Designing a nanobody against a phenylalanine–tRNA ligase domain

A phenylalanine in a loop just past the end of a helix marked this site on the FDX-ACB domain of the phenylalanine–tRNA ligase beta subunit from Buchnera aphidicola subsp. Baizongia pistaciae. Beside it, two helices offered a mix of greasy and charged side chains. All structures and outcomes here were computed from models of the interface, and none was measured.

Target sequence: SLYPRCSRDISIIVNDSIAADEILKVSKNVFLDKIVEVKLFDVFYGKNVGLNKKSLSLRFIFGSSKRTLSEEIISNCLNECIRILQEKFNAILR

Starting nanobody: EVQLVESGGGLVQAGGSLRLSCVASGITIGGNLLAWYRQPPGNERDWVATIFRTLKIYADSVKGRFTVSRDNAKNTLYLQMNSLEPEDTATYYCWDEDTEIWGQGTLVTVSS

Co-folded model of the target and the binder:
Amino acid sequence: SLYPRCSRDISIIVNDSIAADEILKVSKNVFLDKIVEVKLFDVFYGKNVGLNKKSLSLRFIFGSSKRTLSEEIISNCLNECIRILQEKFNAILR
Amino acid sequence: EVQLVESGGGLVQAGGSLRLSCVASGITIGGNLLAWYRQPPGNERDWVATIFRTLKIYADSVKGRFTVSRDNAKNTLYLQMNSLEPEDTATYYCWDEDTEIWGQGTLVTVSS
């Protein structure tokens, strides 16, 4: 694409039983026209995360083949994706 | 065979309303993550609205004008489109996240 891409990182806490690949699939697919890729770049376990839970660090790469996405559009898209992850996977945003 | 079939498109004047339907077969839509997309002539598909369980989210361009809903008894996803504008002209598609299946589309033309 000739249009700039932009990234945003979030960390979520989910139950350890939830496959990270399922979270990546849903995250990427919510906005097929605006999210180019979602990468898992860190996984953390420990007392601070909680028993039977894990922390996943996700990098969202935003882009469009038609235009540069504005900061407002990217923020709204990310926020709505977070709401879906919270509802579908009981994710807790860190 | 899993299928999604859109209907309810047509020609409408600006300011008018249309209700689109997407009937699913081969799956039970239940609380699935379902979405409406649209493809304006000569452009790529753009996201319109998503429903998941009771959560409903909308593209900024349609907020306040469009409402997504579903009827589980009829296994049908709906898009109520009010205050239509010429820029809403597009082929509208429904999409199911779980199966990643698209419907065939229904054409909406909004004249000024």
């Amino acid at each position: 694409s000739l249009y700039p891409r932009c990234s945003r990182d979030i960390s979520i806490i989910v139950n350890d039983s939830i496959a990270a690949d399922e979270i990546l699939k849903v995250s990427k697919n919510v906005f097929l026209d605006k999210i180019v890729e979602v990468k898992l770049f860190d996984v953390f376990y420990g007392k601070n995360v909680g028993l039977n839970k894990k922390s996943l660090s996700l990098r969202f790469i935003f882009g469009s083949s038609k235009r540069t996405l504005s900061e407002e559009i990217i923020s709204n898209c990310l926020n709505e994706c977070i709401r879906i992850l919270q509802e579908k996977f009981n994710a807790i945003l860190r | 065979e899993v299928q999604l079939v859109e209907s309810g498109g047509g020609l409408v004047q600006a300011g008018g309303s249309l209700r689109l339907s997407c009937v699913a077969s081969g799956i039970t839509i239940g609380g699935n993550l379902l979405a409406w997309y649209r493809q304006p002539p000569g452009n790529e598909r753009d996201w319109v609205a998503t429903i998941f369980r009771t959560l409903k989210i909308y593209a900024d361009s349609v907020k306040g004008r469009f409402t997504v809903s579903r009827d589980n008894a009829k296994n049908t996803l709906y898009l109520q489109m009010n205050s239509l504008e010429p820029e809403d002209t597009a082929t509208y598609y429904c999409w199911d996240e779980d199966t990643e299946i698209w419907g065939q589309g229904t054409l909406v033309t909004v004249s000024s």

Residues are numbered sequentially along each chain, without an antibody numbering scheme. Every substitution was made in the binder, and each variant was compared with its parent sequence, the best design up to that point.

1. The variant carrying F52Q and I57M had far lower predicted affinity than the parent sequence. In the binder's CDR2, F52 had rested against target E87 and K88, and I57 against target F31, E80 and I84. The variant could not be placed reliably on the target. A polar amide and a flexible methionine may have fitted these surfaces poorly, but their effects could not be separated.

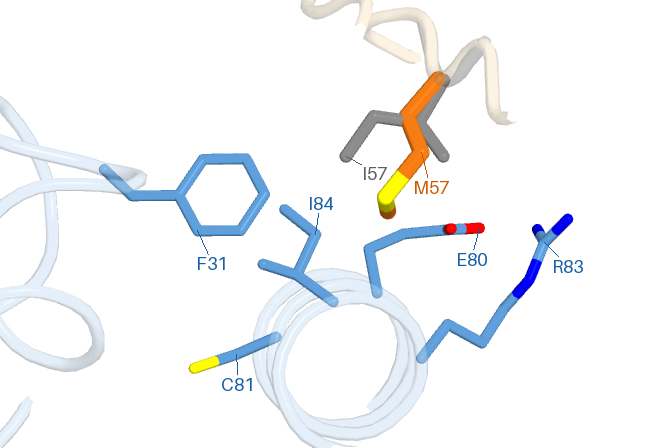
I57M overlaid on the parent's pose near target F31, E80 and I84, with the old side chain gray, the new one orange and target residues blue. Dashes in these pictures mark polar contacts in a single prediction; the text goes by what most predictions agree on, which may be fewer bonds.

2. Predicted binding deteriorated after F52L and R53D. Binder R53, also in CDR2, had hydrogen-bonded to the backbone of target E87. Aspartate brought a negative charge near that glutamate, while leucine offered less surface than the F52 ring. Either could have hurt, and no dependable pose emerged.

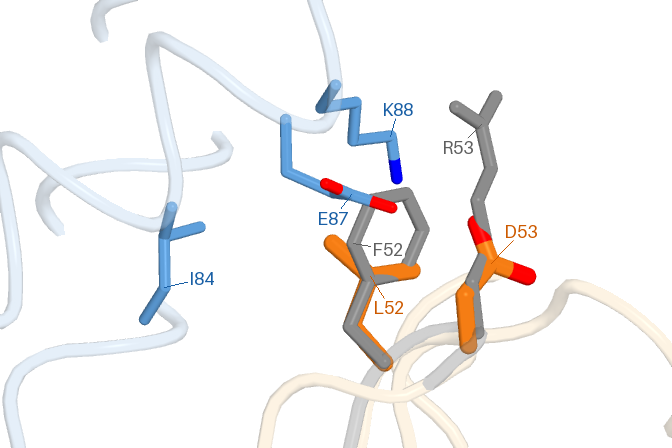
F52L and R53D beside target I84, E87 and K88.

3. With F52K and I57K in the binder, modelled affinity fell sharply. Both hydrophobic side chains had become charged, one beside target K88 and the other beside target F31 and I84. The binding mode was unresolved, but burying a charge is usually costly, even with glutamates nearby.

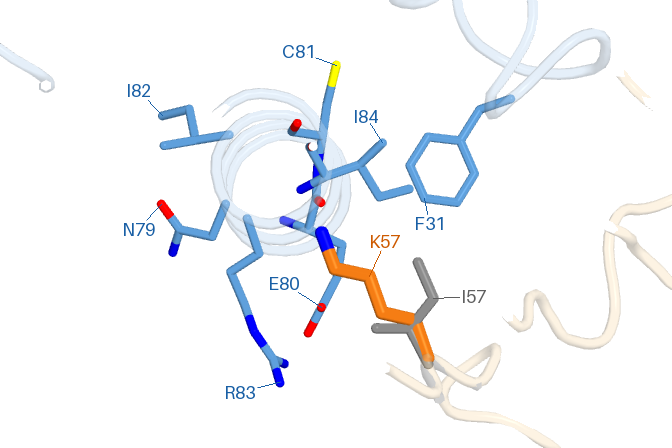
I57K superimposed on the parent's pose among target F31, E80, R83 and I84.

4. The F52W substitution alone compromised predicted affinity. Tryptophan kept an aromatic ring to lay against the aliphatic stems of target E87 and K88, yet the model found no convincing placement. Aromatic character was evidently not enough, and the size or shape of phenylalanine probably mattered.

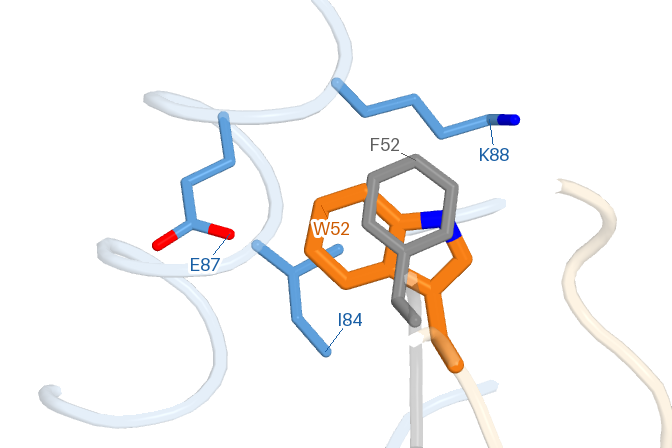
F52W next to target I84, E87 and K88.

5. Calculations indicated that T50M with E97G disfavored complex formation. Binder T50 in CDR2 had only grazed target I84, and E97 in CDR3 had sat near the like charge of target E22. Any relief of that repulsion may have been outweighed by methionine's bulk or glycine's flexibility, though the pose was too uncertain to tell.

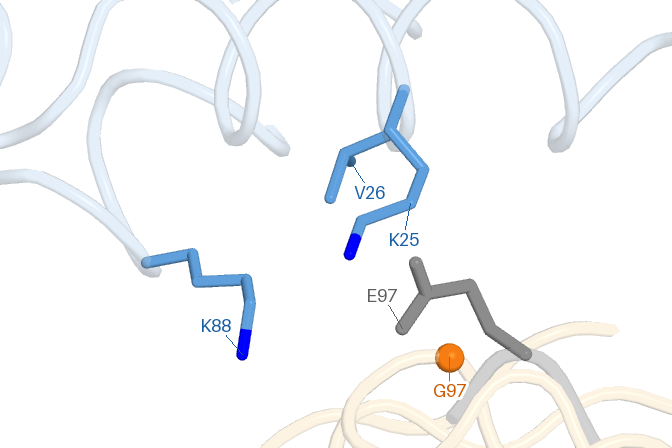
E97G with target K25, V26 and K88.

6. The variant combining R53H and I57R showed decreased predicted affinity. It changed the binder's hydrogen-bond donor to target E87 and put a long, charged side chain where isoleucine had met target F31 and I84. No trustworthy complex resulted, plausibly because arginine suited that greasy patch poorly.

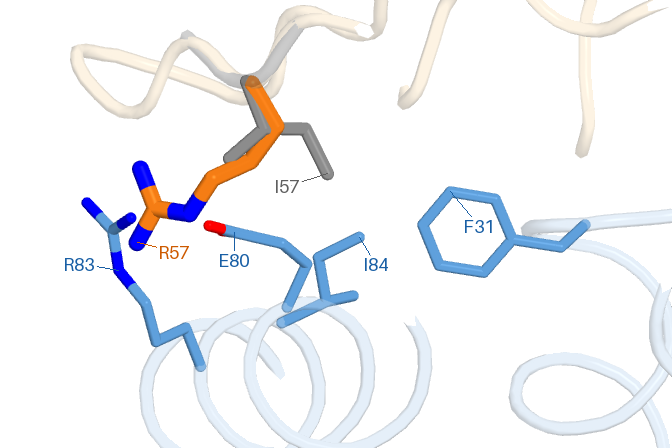
I57R laid over the parent's pose near target F31, E80, R83 and I84.

7. Modelled binding deteriorated greatly after R53Y alone. A rigid ring replaced the flexible arginine that had reached the backbone of target E87. Without a reliable structure, the loss of that hydrogen bond could not be distinguished from a poor fit of the ring.

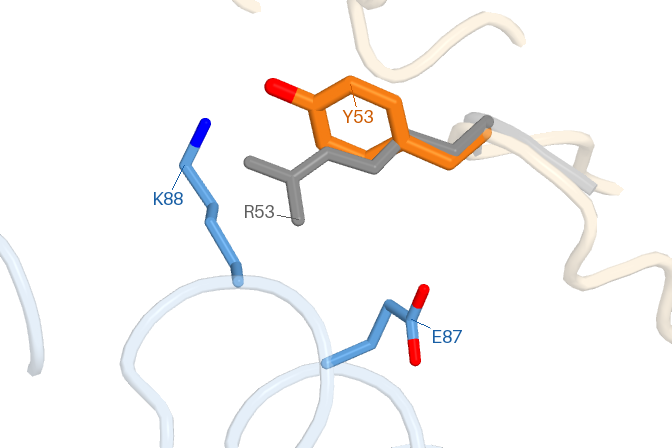
R53Y placed on the parent's pose beside target E87 and K88.

8. When L55S was introduced, predicted affinity rose, and this variant became the parent sequence. The CDR2 leucine had packed against target R83 and I84, whereas serine only brushed them and E87. Elsewhere, binder Y37 gained a hydrogen bond to target N29 and binder W47 met target D33, although binder D60 also approached D33's like charge. The smaller side chain probably let the nanobody settle into a better overall position.

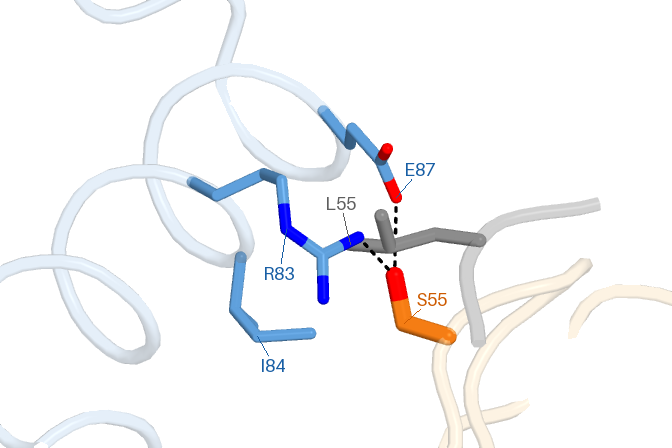
L55S alongside target R83, I84 and E87.

9. The L33F and F52S substitutions severely compromised predicted affinity. In the new parent, CDR1 residue L33 lightly touched target V26 and I84, while F52 covered target I84 as well as E87 and K88. The variant's placement was uncertain, but a ring added at position 33 apparently could not make up for the one removed at 52.

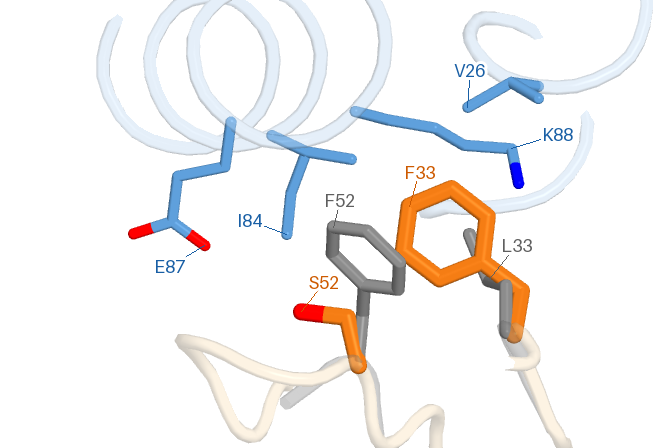
L33F and F52S overlaid on the parent's pose near target V26, I84, E87 and K88.

10. Calculations indicated that I57V with E97Q strongly disfavored the complex. Binder I57 now lay against target V30 and F31. Binder E97, though still near target E22, packed against K25 and V26 and formed salt bridges with K25 and K88. These conservative changes trimmed a hydrophobic contact and removed a charge, and no credible pose remained to show which mattered.

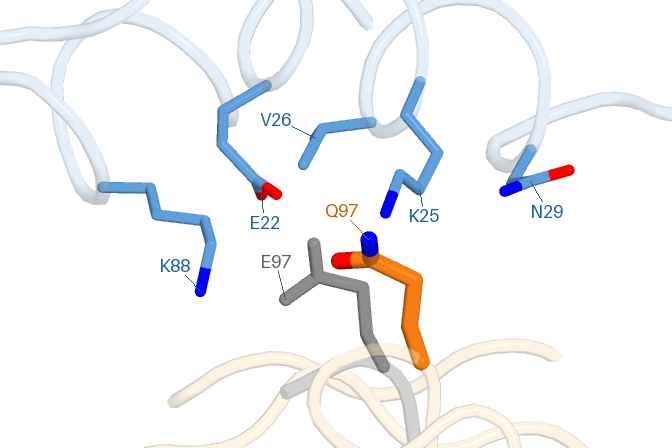
E97Q among target E22, K25, V26, N29 and K88.

11. The variant with F52Q and D98Q had much lower predicted affinity. Binder D98 in CDR3 had formed a salt bridge with target K88, the same lysine that F52 leaned on. Exchanging both the ring and the charge for amides probably loosened the hold on K88, and the complex could not be modelled with confidence.

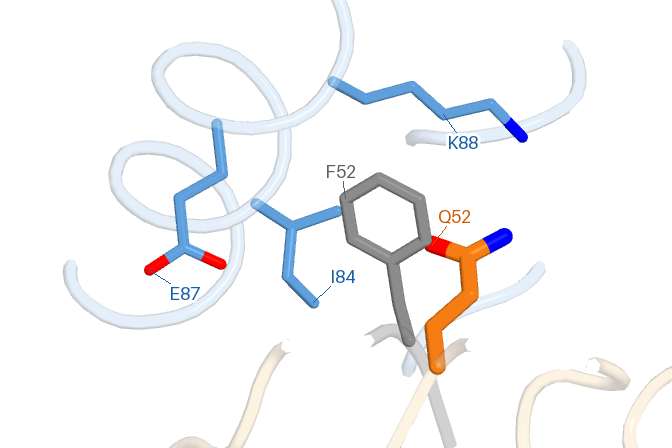
F52Q beside target I84, E87 and K88.

12. Predicted binding deteriorated steeply after R53K and E100M. Lysine preserved the charge of binder R53 near target E87, but methionine could not reproduce the salt bridge from CDR3 residue E100 to target K25. That lost pairing was a plausible cause, although the variant had no settled pose and neither change was tested alone.

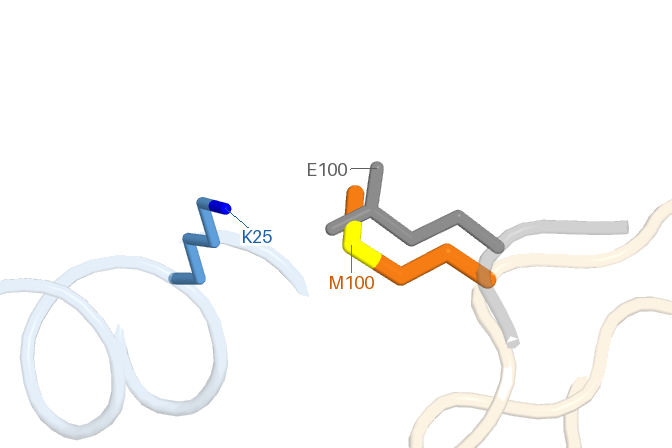
E100M next to target K25.

13. With T50Y and F52D in place, computed affinity dropped heavily. Binder T50 had just skimmed target N29 and V30, perhaps leaving too little room for tyrosine. Aspartate at 52 replaced the ring with a negative charge near target I84 and E87. Both explanations remained tentative, since no clear binding mode appeared.

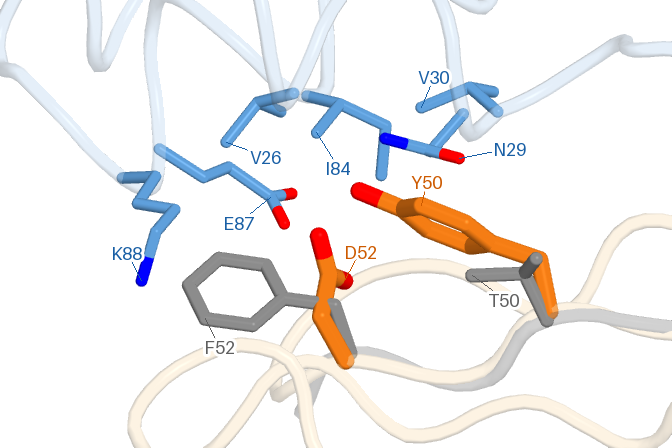
T50Y and F52D superimposed on the parent's pose near target N29, V30, I84, E87 and K88.

14. The R53G and E97N substitutions boosted predicted affinity, and both joined L55S in the parent sequence. Glycine gave up the hydrogen bond to target E87. Asparagine shed the salt bridges of E97 and its repulsion with target E22, stayed against K25, and hydrogen-bonded to N29, which binder Y37 released. The backbone of binder G31 gained a hydrogen bond to target K88, while binder S55 bonded to target E80 and packed against I84.

The credit could not be divided, but neither R53's hydrogen bond nor E97's charge was indispensable. Asparagine may have offered a reach to N29 that glycine and glutamine lacked.

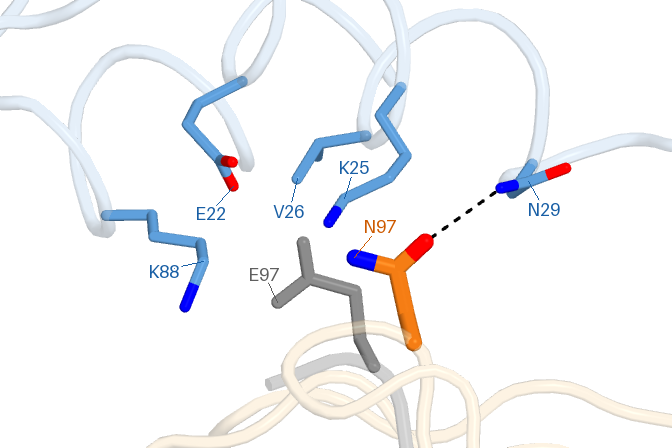
E97N among target E22, K25, V26, N29 and K88.

15. Calculations indicated that A35L with G53N favored complex formation, and both were carried forward. Binder A35 in CDR1 had made no lasting contact, whereas leucine packed against target N29. Binder L33 also settled onto target V26 and N29, while binder W95 left N29. Like glycine, N53 scarcely touched target E87, so the contacts suggested that leucine had filled a gap, though no variant isolated it.

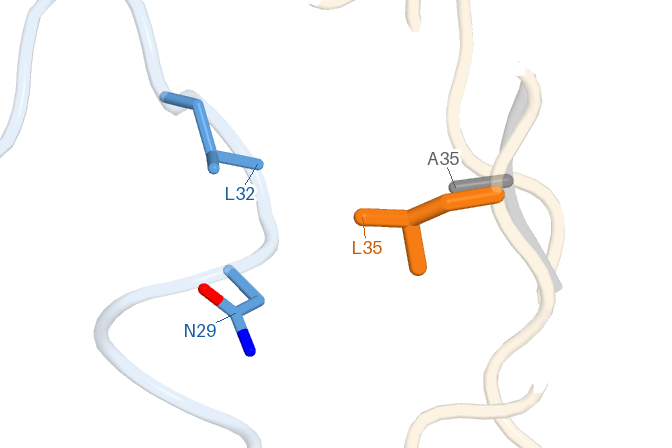
A35L beside target N29 and L32.

16. The variant bearing N97Y and D98T had greatly decreased predicted affinity. Binder N97 had hydrogen-bonded to target N29 and, through a backbone contact, to K25, while D98 had paired with target K88. A bulky ring and a neutral threonine probably disrupted this polar network, and the model gave no reliable pose.

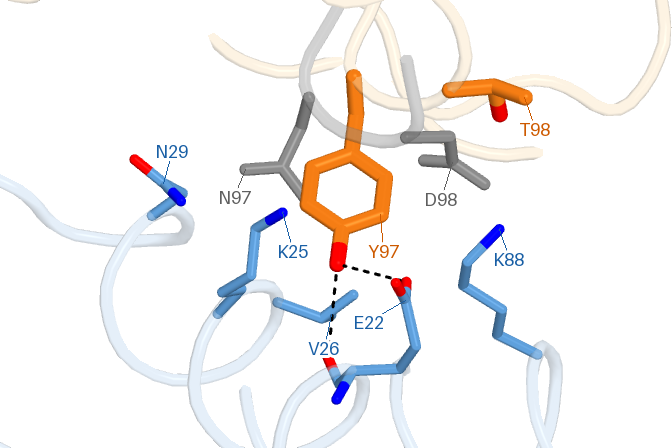
N97Y and D98T near target E22, K25, V26, N29 and K88.

The best design was variant 15, which differed from the start by A35L, R53N, L55S and E97N. Its predicted binding was far better than that of the starting nanobody, and its interface was modelled with confidence.

Final nanobody: EVQLVESGGGLVQAGGSLRLSCVASGITIGGNLLLWYRQPPGNERDWVATIFNTSKIYADSVKGRFTVSRDNAKNTLYLQMNSLEPEDTATYYCWDNDTEIWGQGTLVTVSS

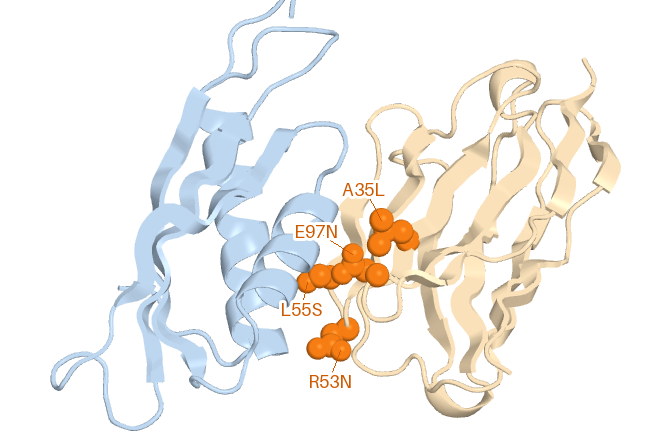
The final complex, with the target pale blue, the binder pale orange and the side chains that differ from the start as orange spheres.

The predictions favor a binder that covers this target's greasy patches with well-fitted side chains: phenylalanine at 52 against target I84, E87 and K88, and isoleucine at 57 against target V30, F31 and E80. Framework Y37 and W47 complete the cover over the target's F31–D33 loop. Target N29 is best surrounded, with binder leucines at 33 and 35 for packing, asparagine at 97 for a hydrogen bond, and threonine at 50 bonding to its backbone. The models also favor acidic residues at binder 98 and 100, facing target K88 and K25, a small serine at 55 near target E80, and a modest neutral side chain at 53.

The predictions argue against replacing binder F52 or I57, putting tyrosine at 53, adding bulk at 50 or 97, or neutralizing D98 or E100. Of these warnings, only F52W and R53Y were tested singly, so the rest remain inferences from paired substitutions.